Antibody substitutions against a Lysobacter carboxypeptidase regulatory-like domain-containing protein

Target sequence: MSSKRLAATLAVMLFGAVSLAQAQSSSGSITGTAVAGDVVNIQGAVTGFHRELKIEKDGKYSVRAVPTGSYIVTVTHADGTQTESAIEVRVGSSARVK

Starting antibody Fv, with VH and VL each numbered sequentially: VH: QVQLQESGPGLVKPSETLSLTCTVSGGSISSDDYSWGWIRQPPGKGLEWIGSIYYNGVALYNPSLKSRVTISVDTSKNQFSLKMNSMTAADTAVYYCARNINKNPSEGRKRLTRHFGYWGQGTLVTVSS VL: QSALTQPPSVSGAPGQRVAISCTGSSANIGGGYGVHWYQQLPRTAPKLLIYGNDIRPSGVPDRFSGSQSGTSASLVITGLQPEDEADYFCQSYELSPNTDVFGTGTKVTVL

Modelled complex:
Amino acid sequence: MSSKRLAATLAVMLFGAVSLAQAQSSSGSITGTAVAGDVVNIQGAVTGFHRELKIEKDGKYSVRAVPTGSYIVTVTHADGTQTESAIEVRVGSSARVK
Amino acid sequence: QVQLQESGPGLVKPSETLSLTCTVSGGSISSDDYSWGWIRQPPGKGLEWIGSIYYNGVALYNPSLKSRVTISVDTSKNQFSLKMNSMTAADTAVYYCARNINKNPSEGRKRLTRHFGYWGQGTLVTVSS
Amino acid sequence: QSALTQPPSVSGAPGQRVAISCTGSSANIGGGYGVHWYQQLPRTAPKLLIYGNDIRPSGVPDRFSGSQSGTSASLVITGLQPEDEADYFCQSYELSPNTDVFGTGTKVTVL
Repeated sequence: MSSKRLAATLAVMLFGAVSLAQAQSSSGSITGTAVAGDVVNIQGAVTGFHRELKIEKDGKYSVRAVPTGSYIVTVTHADGTQTESAIEVRVGSSARVK
Repeated sequence: QVQLQESGPGLVKPSETLSLTCTVSGGSISSDDYSWGWIRQPPGKGLEWIGSIYYNGVALYNPSLKSRVTISVDTSKNQFSLKMNSMTAADTAVYYCARNINKNPSEGRKRLTRHFGYWGQGTLVTVSS
Repeated sequence: QSALTQPPSVSGAPGQRVAISCTGSSANIGGGYGVHWYQQLPRTAPKLLIYGNDIRPSGVPDRFSGSQSGTSASLVITGLQPEDEADYFCQSYELSPNTDVFGTGTKVTVL
């Protein structure tokens, strides 16, 4: 596993720090793979949780301390094409984006 | 060909819960390409999106309605449903179910579109004592 | 809830051109999911007319065309026909929060 994947993960963790206290009783994580130039947008359908990840290097990404609930993950590629995944985050789960 | 049909009561008393079901035929509700929506239209007025659901149970709601709306799916029956609590006269409307497409157009690298391609015929729900 | 702004009505004689505007924001029309248009004949369900700004589904006459620029969109009907008399709604999507948004609707009258 490259050190640059860990760096991208740590950057995401910084932006998510505000939700840690709420997340300990009702949180999980979101994971997926992406390529350099992707923008991964994570939007909670009910919780208001929102994160945007600008992917700098190919590989896995992970967002921790995500409140439980329903999410739409939209990946916008460098060429402008988009994909969408509807996922459910449960307590202690790692919800994988296809 | 995919068809959608709403069913449920046409009359609901104030403060009671509306319960509607949409039956999907001619195609499977279990698809990553689609979500399934409820839209309403008060008489003589415009369209209001209530919410949508994916077959895996992920639901999206209109923020102005979310506190009293629940959408659910039953893949074994090829159906999805709407419950709306605390009905008032302002909720009198024609209720439509519809299929939303949530993938890129088939012509390759075009942007993701989210539009309602197939609609049920609608069912009038009147809220009256 | 937010709505996309449309003129309440437009009219034209048979054979003429009418245009229907749809005005939104960077959060919806400007967000890249496209603008879609629906035709609603009296006492019927809406029917998809245009999707992705300018794509006609099979069976929609080529006299219907759409466009989008910035935070606004337009539906144009050329060669106006009596059967085009209907209500027309635009629709867009807001990513944050995940919301489908309809326009206020435009009644087209054929004179």

All structures and binding effects described here are computed predictions, not measurements.

1. In CDR-L3, VL Leu95 grazes the target's Asn41, Gln43 and Thr74, and VL Asn98 packs against its Ile72. If built, would VL Leu95Tyr/Asn98Leu be expected to outbind the starting design? Result: Most likely, yes, and it becomes the reference. Tyr95 only brushes Gln43, but Leu98 packs against target Gln43, Ala45 and Ile72 and forms a backbone hydrogen bond with Ala45. Leucine plausibly suits this partly nonpolar patch, though the substitutions are not tested separately.

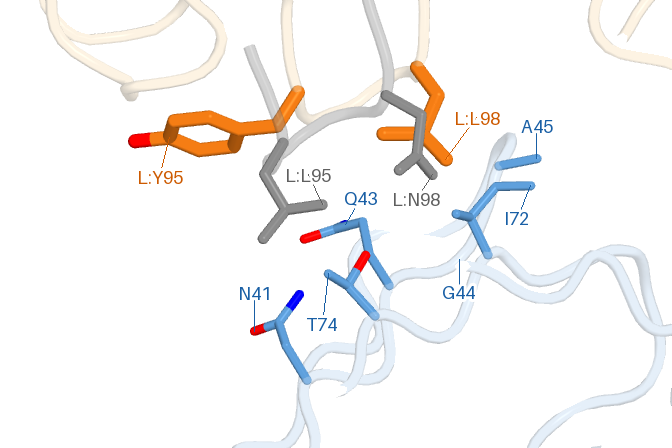
VL Leu95Tyr/Asn98Leu beside target Gln43, Ala45 and Ile72, with old side chains gray, new ones orange and target residues blue. These views use one predicted model apiece and draw its polar contacts as dashes; a bond that most other predictions lack is treated as absent in the text.

2. VH Asn56 in CDR-H2 hydrogen-bonds to the target's Ala86 backbone, and VL Tyr33 in CDR-L1 to its Thr74. What is VH Asn56Asp/VL Tyr33Asn predicted to do to binding? Result: Likely diminish it greatly, so the reference stays. No reliable bound arrangement emerges. Aspartate lacks asparagine's hydrogen-bond donor, and asparagine lacks tyrosine's reach, so either could be responsible.

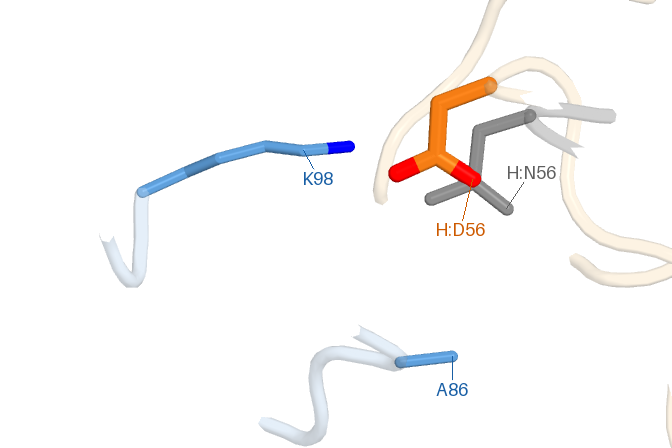
VH Asn56Asp beside target Ala86 and Lys98.

3. In CDR-H3, VH Lys110 hydrogen-bonds to the target's Asp79 backbone and lies against Gly80 and Thr81, while VH Arg111 meets target Gln82. VL Leu98 covers the target's Ala45 patch. Should we expect VH Lys110Met/Arg111Tyr/VL Leu98Glu to improve the binder? Result: No, expect a steep decline; the reference stands. The complex cannot be modelled with confidence. Removing positive charge near an acidic stretch and placing glutamate on nonpolar surface may both hurt.

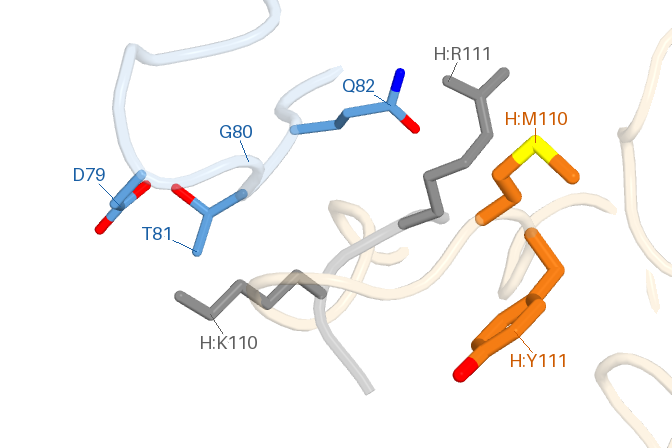
VH Lys110Met/Arg111Tyr overlaid on the reference pose, beside target Asp79 through Gln82.

4. In CDR-H3, VH Asn104 touches target Thr81 and hydrogen-bonds to the Gln82 backbone; VH Lys103 and Gly117 make no lasting contact. Is VH Lys103Glu/Asn104Arg/Gly117Ala predicted to bind tighter, looser or the same? Result: Looser, by prediction, and it is dropped. Arg104 only skims Gln82, VH Arg111 leaves that residue, and Glu103 and Ala117 touch nothing steadily. Arginine may be too long to reproduce asparagine's backbone bond.

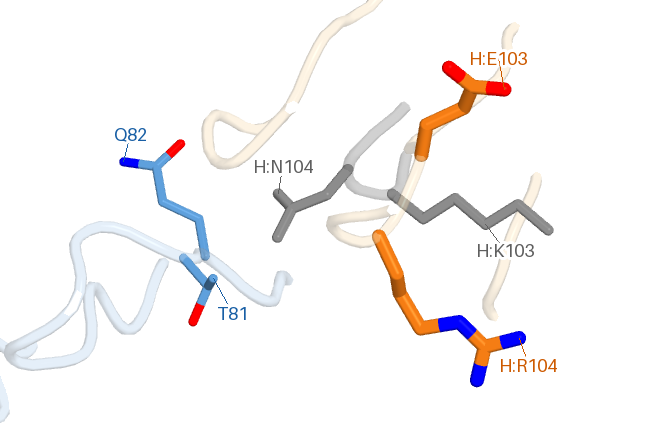
VH Lys103Glu/Asn104Arg beside target Thr81 and Gln82.

5. VH Leu60 in CDR-H2 rests on target Ala45 and Ile72, while VL Ser96 in CDR-L3 has no steady partner. Would VH Leu60Lys/VL Ser96Glu beat the reference? Result: Probably not; it would fall far short and is discarded. Lys60 keeps Ile72 and forms a salt bridge with target Glu84, but loses Ala45. Glu96 grazes target Gln43, and the antibody shifts position. The salt bridge may not repay putting a charge against nonpolar surface.

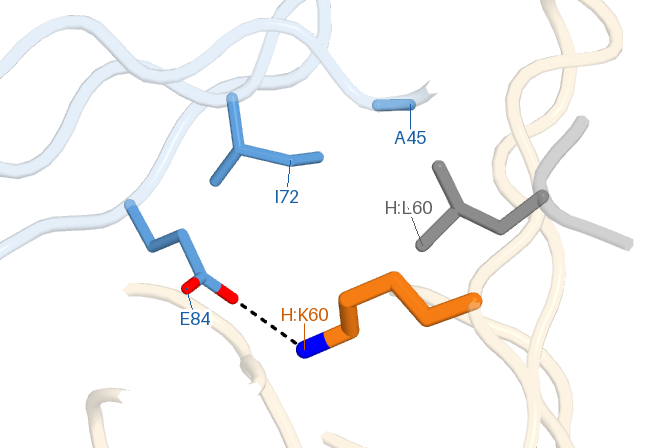
VH Leu60Lys beside target Ala45, Ile72 and Glu84.

6. VH Asn56 bonds to the target's Ala86 backbone, and VH Arg111 lies against its Gln82. How is VH Asn56Asp/Arg111Tyr expected to affect binding? Result: Likely weaken it severely, leaving the reference unchanged. No dependable binding geometry appears. Each substitution occurs in an earlier mutant with the same fate, so both are suspect, but neither is tested alone.

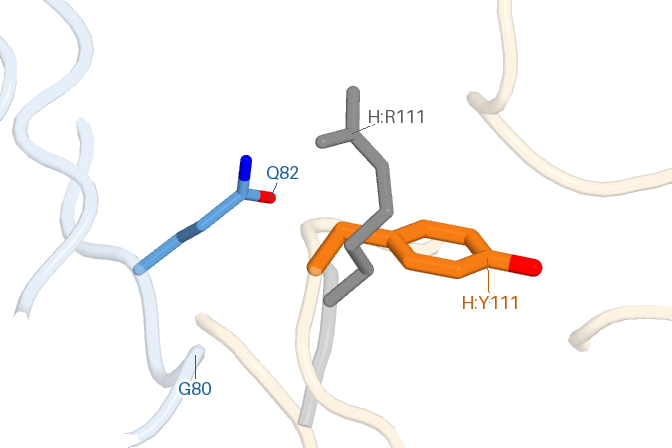
VH Arg111Tyr beside target Gly80 and Gln82.

7. VH Arg111 packs against target Gln82, and VL Pro97 in CDR-L3 lightly touches target Ala45 and Val46. If we introduce VH Arg111Lys/VL Pro97Thr, should the binder improve? Result: Yes, improvement is expected, and this is the new reference. Lys111 keeps the charge and the Gln82 contact, while Thr97 merely brushes Ala45. Nearby, VL Tyr95 now packs against target Gln43 and hydrogen-bonds to the Asn41 and Ile72 backbones. Removing proline may let the loop settle more favorably.

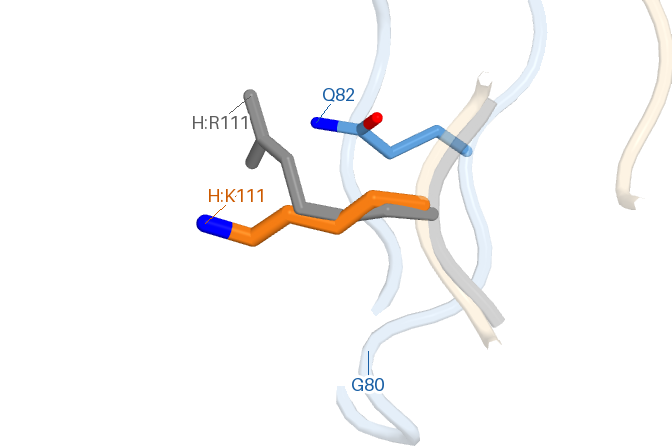
VH Arg111Lys beside target Gly80 and Gln82.

8. VL Tyr33 now only grazes target Thr74, while VL Leu98 sits on target Gln43, Ala45 and Ile72. What is the verdict on VL Tyr33Asp/Leu98Tyr: tighter, looser or the same? Result: Much looser in the model, so the reference holds. Tyr98 keeps that packing and bonds to the Gln43 backbone, but Asp33 loses touch. The antibody shifts, and VH Asn104 and Lys110 lose their hydrogen bonds to the target. The bulkier ring at VL 98 may displace it, though the new charge could also contribute.

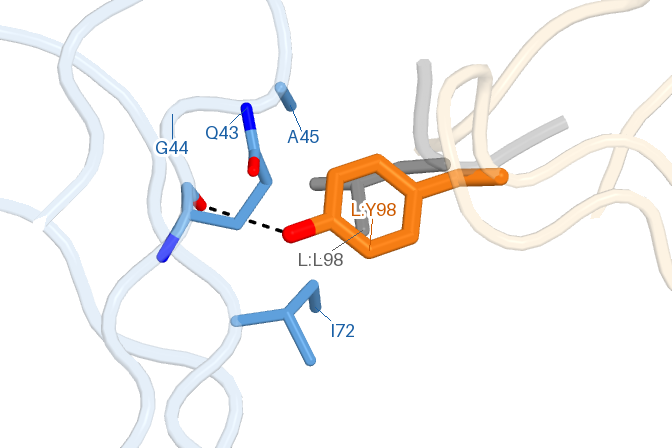
VL Leu98Tyr beside target Gln43, Gly44, Ala45 and Ile72.

9. In CDR-H2, VH Tyr54 packs against target Ile72, Glu84 and Ala86 and hydrogen-bonds to Glu84. VH Val58 touches target Ala86 and Ile87. Is VH Tyr54His/Val58Leu predicted to bind better than the reference? Result: No; it is expected to trail badly and is set aside. Leu58 adds target Ser70, but His54 retains only Ala86. The smaller, more polar ring may cover this strand surface poorly.

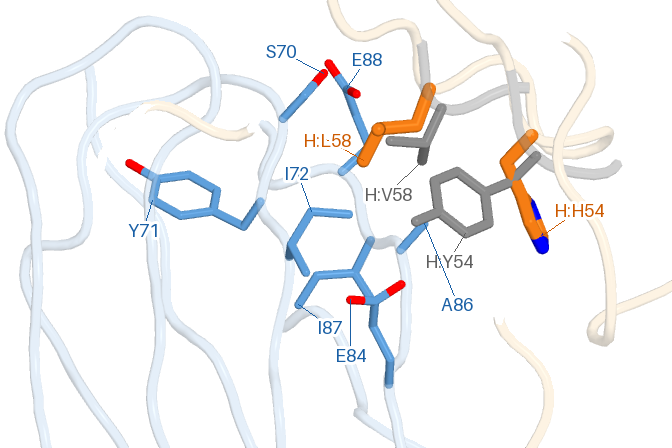
VH Tyr54His/Val58Leu beside target Ser70, Ile72, Glu84, Ala86 and Ile87.

10. VH Leu112 in CDR-H3 lies on target Gln82 and Glu84, its backbone bonding to Gln82. VL Leu98 spans target Gln43, Ala45 and Ile72. What is VH Leu112Met/VL Leu98Val predicted to do to binding? Result: Likely reduce it, so the reference remains. Met112 keeps leucine's contacts and adds target Thr83. The shorter Val98 reaches only Ala45, and VL Tyr95 loses its bonds to the target backbone. Together these losses may outweigh the gain.

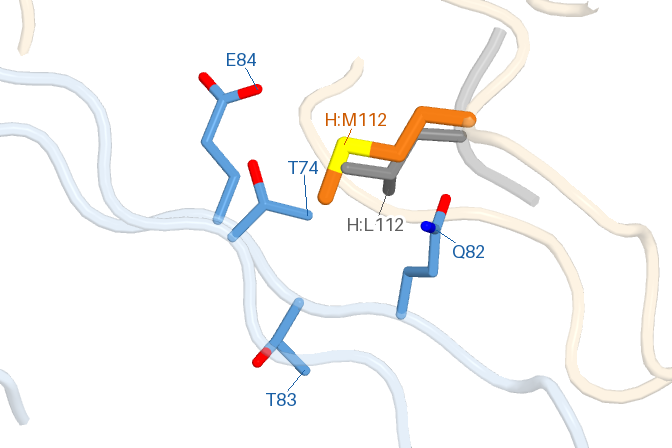
VH Leu112Met beside target Gln82, Thr83 and Glu84.

11. In CDR-H3, VH Asn102 hydrogen-bonds to target Glu84, and VH Arg114 forms a salt bridge with it. VL Tyr95 bonds to the target's Asn41 and Ile72 backbones and packs against Asn41 and Gln43. Should we expect improvement from VH Asn102Ile/Arg114Lys/VL Tyr95His? Result: Yes, a gain is expected, and it becomes the reference. Ile102 packs against Glu84, and Lys114 preserves the salt bridge. His95 hydrogen-bonds to Asn41 and rests on Gln43, while VL Leu98 adds target Gly44. A closer fit may compensate for the lost hydrogen bonds and VH Lys110's lost contacts, but no single substitution can be credited.

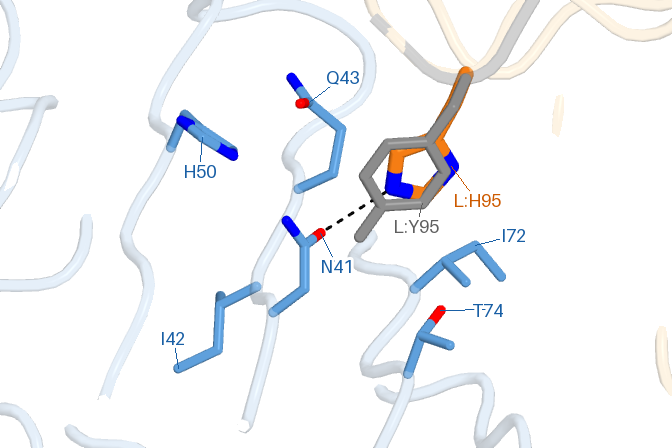
VL Tyr95His beside target Asn41, Gln43 and Ile72.

12. VH Leu112 packs against target Gln82 and bonds to it through its backbone. VL Ser96 has a backbone bond to target Gln43. Is VH Leu112His/VL Ser96Tyr tighter, looser or the same? Result: Predicted looser, and it is not kept. Those contacts survive and Tyr96 reaches target His50, while VL Leu98 leaves Gly44 and VH Asn104 now bonds to Gln82 through its own backbone. These small changes do not clearly explain the decline.

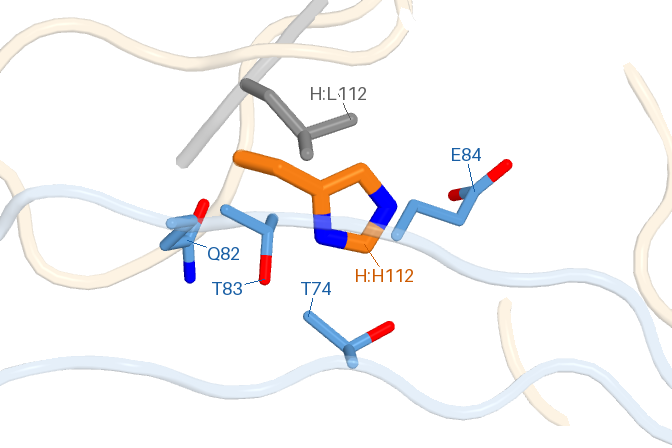
VH Leu112His beside target Gln82 and Glu84.

13. In CDR-H2, VH Tyr55 has no lasting contact, and VH Val58 lies against target Ala86 and Ile87. Would VH Tyr55Leu/Val58Thr outperform the reference? Result: Probably not; it would fall short, and the reference continues. Leu55 finds no partner and Thr58 keeps valine's, so the contacts offer no explanation. Threonine's hydroxyl may be unwelcome beside these nonpolar residues.

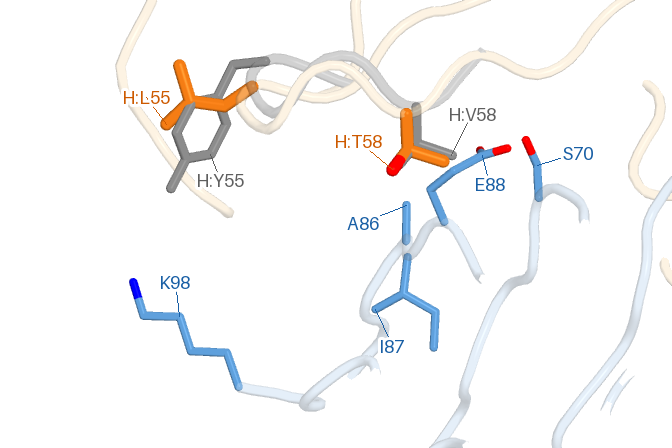
VH Tyr55Leu/Val58Thr beside target Ala86 and Ile87.

14. VH Tyr54 packs against target Ile72 and Ala86 and hydrogen-bonds to Glu84. VL Leu98 covers target Gln43, Gly44, Ala45 and Ile72. What is VH Tyr54Phe/VL Leu98Ile expected to do to binding? Result: Likely almost nothing, so the reference is retained. Both new residues preserve the packing, although Phe54 cannot bond to Glu84. This suggests that the ring matters more than its hydroxyl.

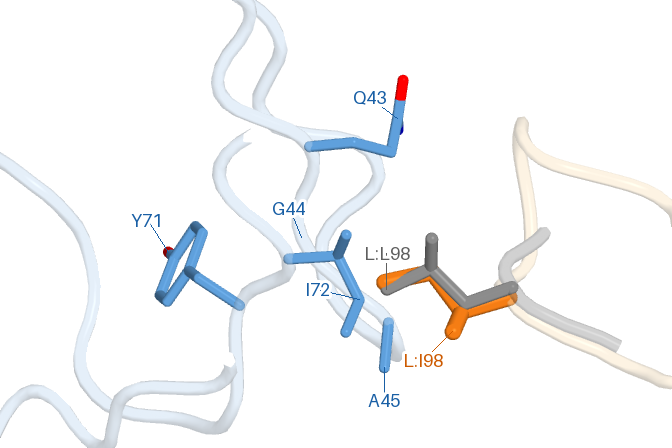
VL Leu98Ile beside target Gln43, Gly44, Ala45 and Ile72.

15. VL Ser96 bonds through its backbone to target Gln43, and VL Leu98 covers the target's Gln43 to Ala45 stretch and Ile72. Should VL Ser96Trp/Leu98Thr improve the binder? Result: No, expect no meaningful change; the reference stays. Trp96 keeps the backbone bond and packs against target His50, while Thr98 touches only Ala45. The added packing may offset what is lost.

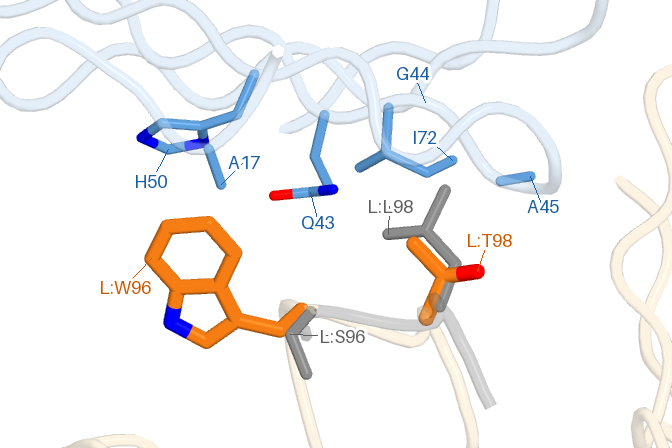
VL Ser96Trp/Leu98Thr beside target Gln43, Ala45, His50 and Ile72.

The best design is mutant 11, with a confidently modelled interface and far better predicted binding than the start. It carries VH Asn102Ile/Arg111Lys/Arg114Lys and VL Leu95His/Pro97Thr/Asn98Leu.

Final sequence: VH: QVQLQESGPGLVKPSETLSLTCTVSGGSISSDDYSWGWIRQPPGKGLEWIGSIYYNGVALYNPSLKSRVTISVDTSKNQFSLKMNSMTAADTAVYYCARNIIKNPSEGRKKLTKHFGYWGQGTLVTVSS VL: QSALTQPPSVSGAPGQRVAISCTGSSANIGGGYGVHWYQQLPRTAPKLLIYGNDIRPSGVPDRFSGSQSGTSASLVITGLQPEDEADYFCQSYEHSTLTDVFGTGTKVTVL

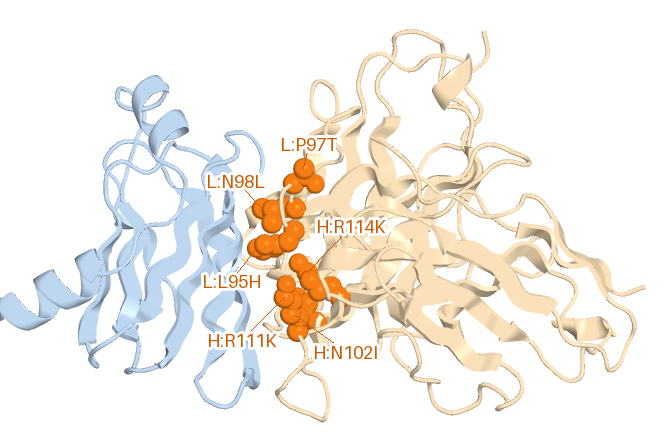
The whole final complex, with the target pale blue, the binder pale orange and side chains that differ from the start as orange spheres.

The predictions favor nonpolar cover over the target's Ala45, Ile72, Ala86 and Ile87: tyrosine or phenylalanine at VH 54, valine at VH 58, leucine at VH 60, and leucine or isoleucine at VL 98. Target Glu84 is served by a positive charge at VH 114, with isoleucine packing alongside at VH 102. The favored design also keeps asparagines at VH 56 and 104 to bond with the target's Ala86 and Gln82 backbones, leucine at VH 112 against Gln82, and histidine at VL 95 against Asn41 and Gln43.

Because substitutions come in groups, the cautions are inferences. The predictions disfavor every mutant that adds aspartate or glutamate, along with those carrying histidine at VH 54, lysine at VH 60, or tyrosine at VH 111 or VL 98. They favor compact packing that preserves the antibody's position over an extra polar bond that comes with a shift.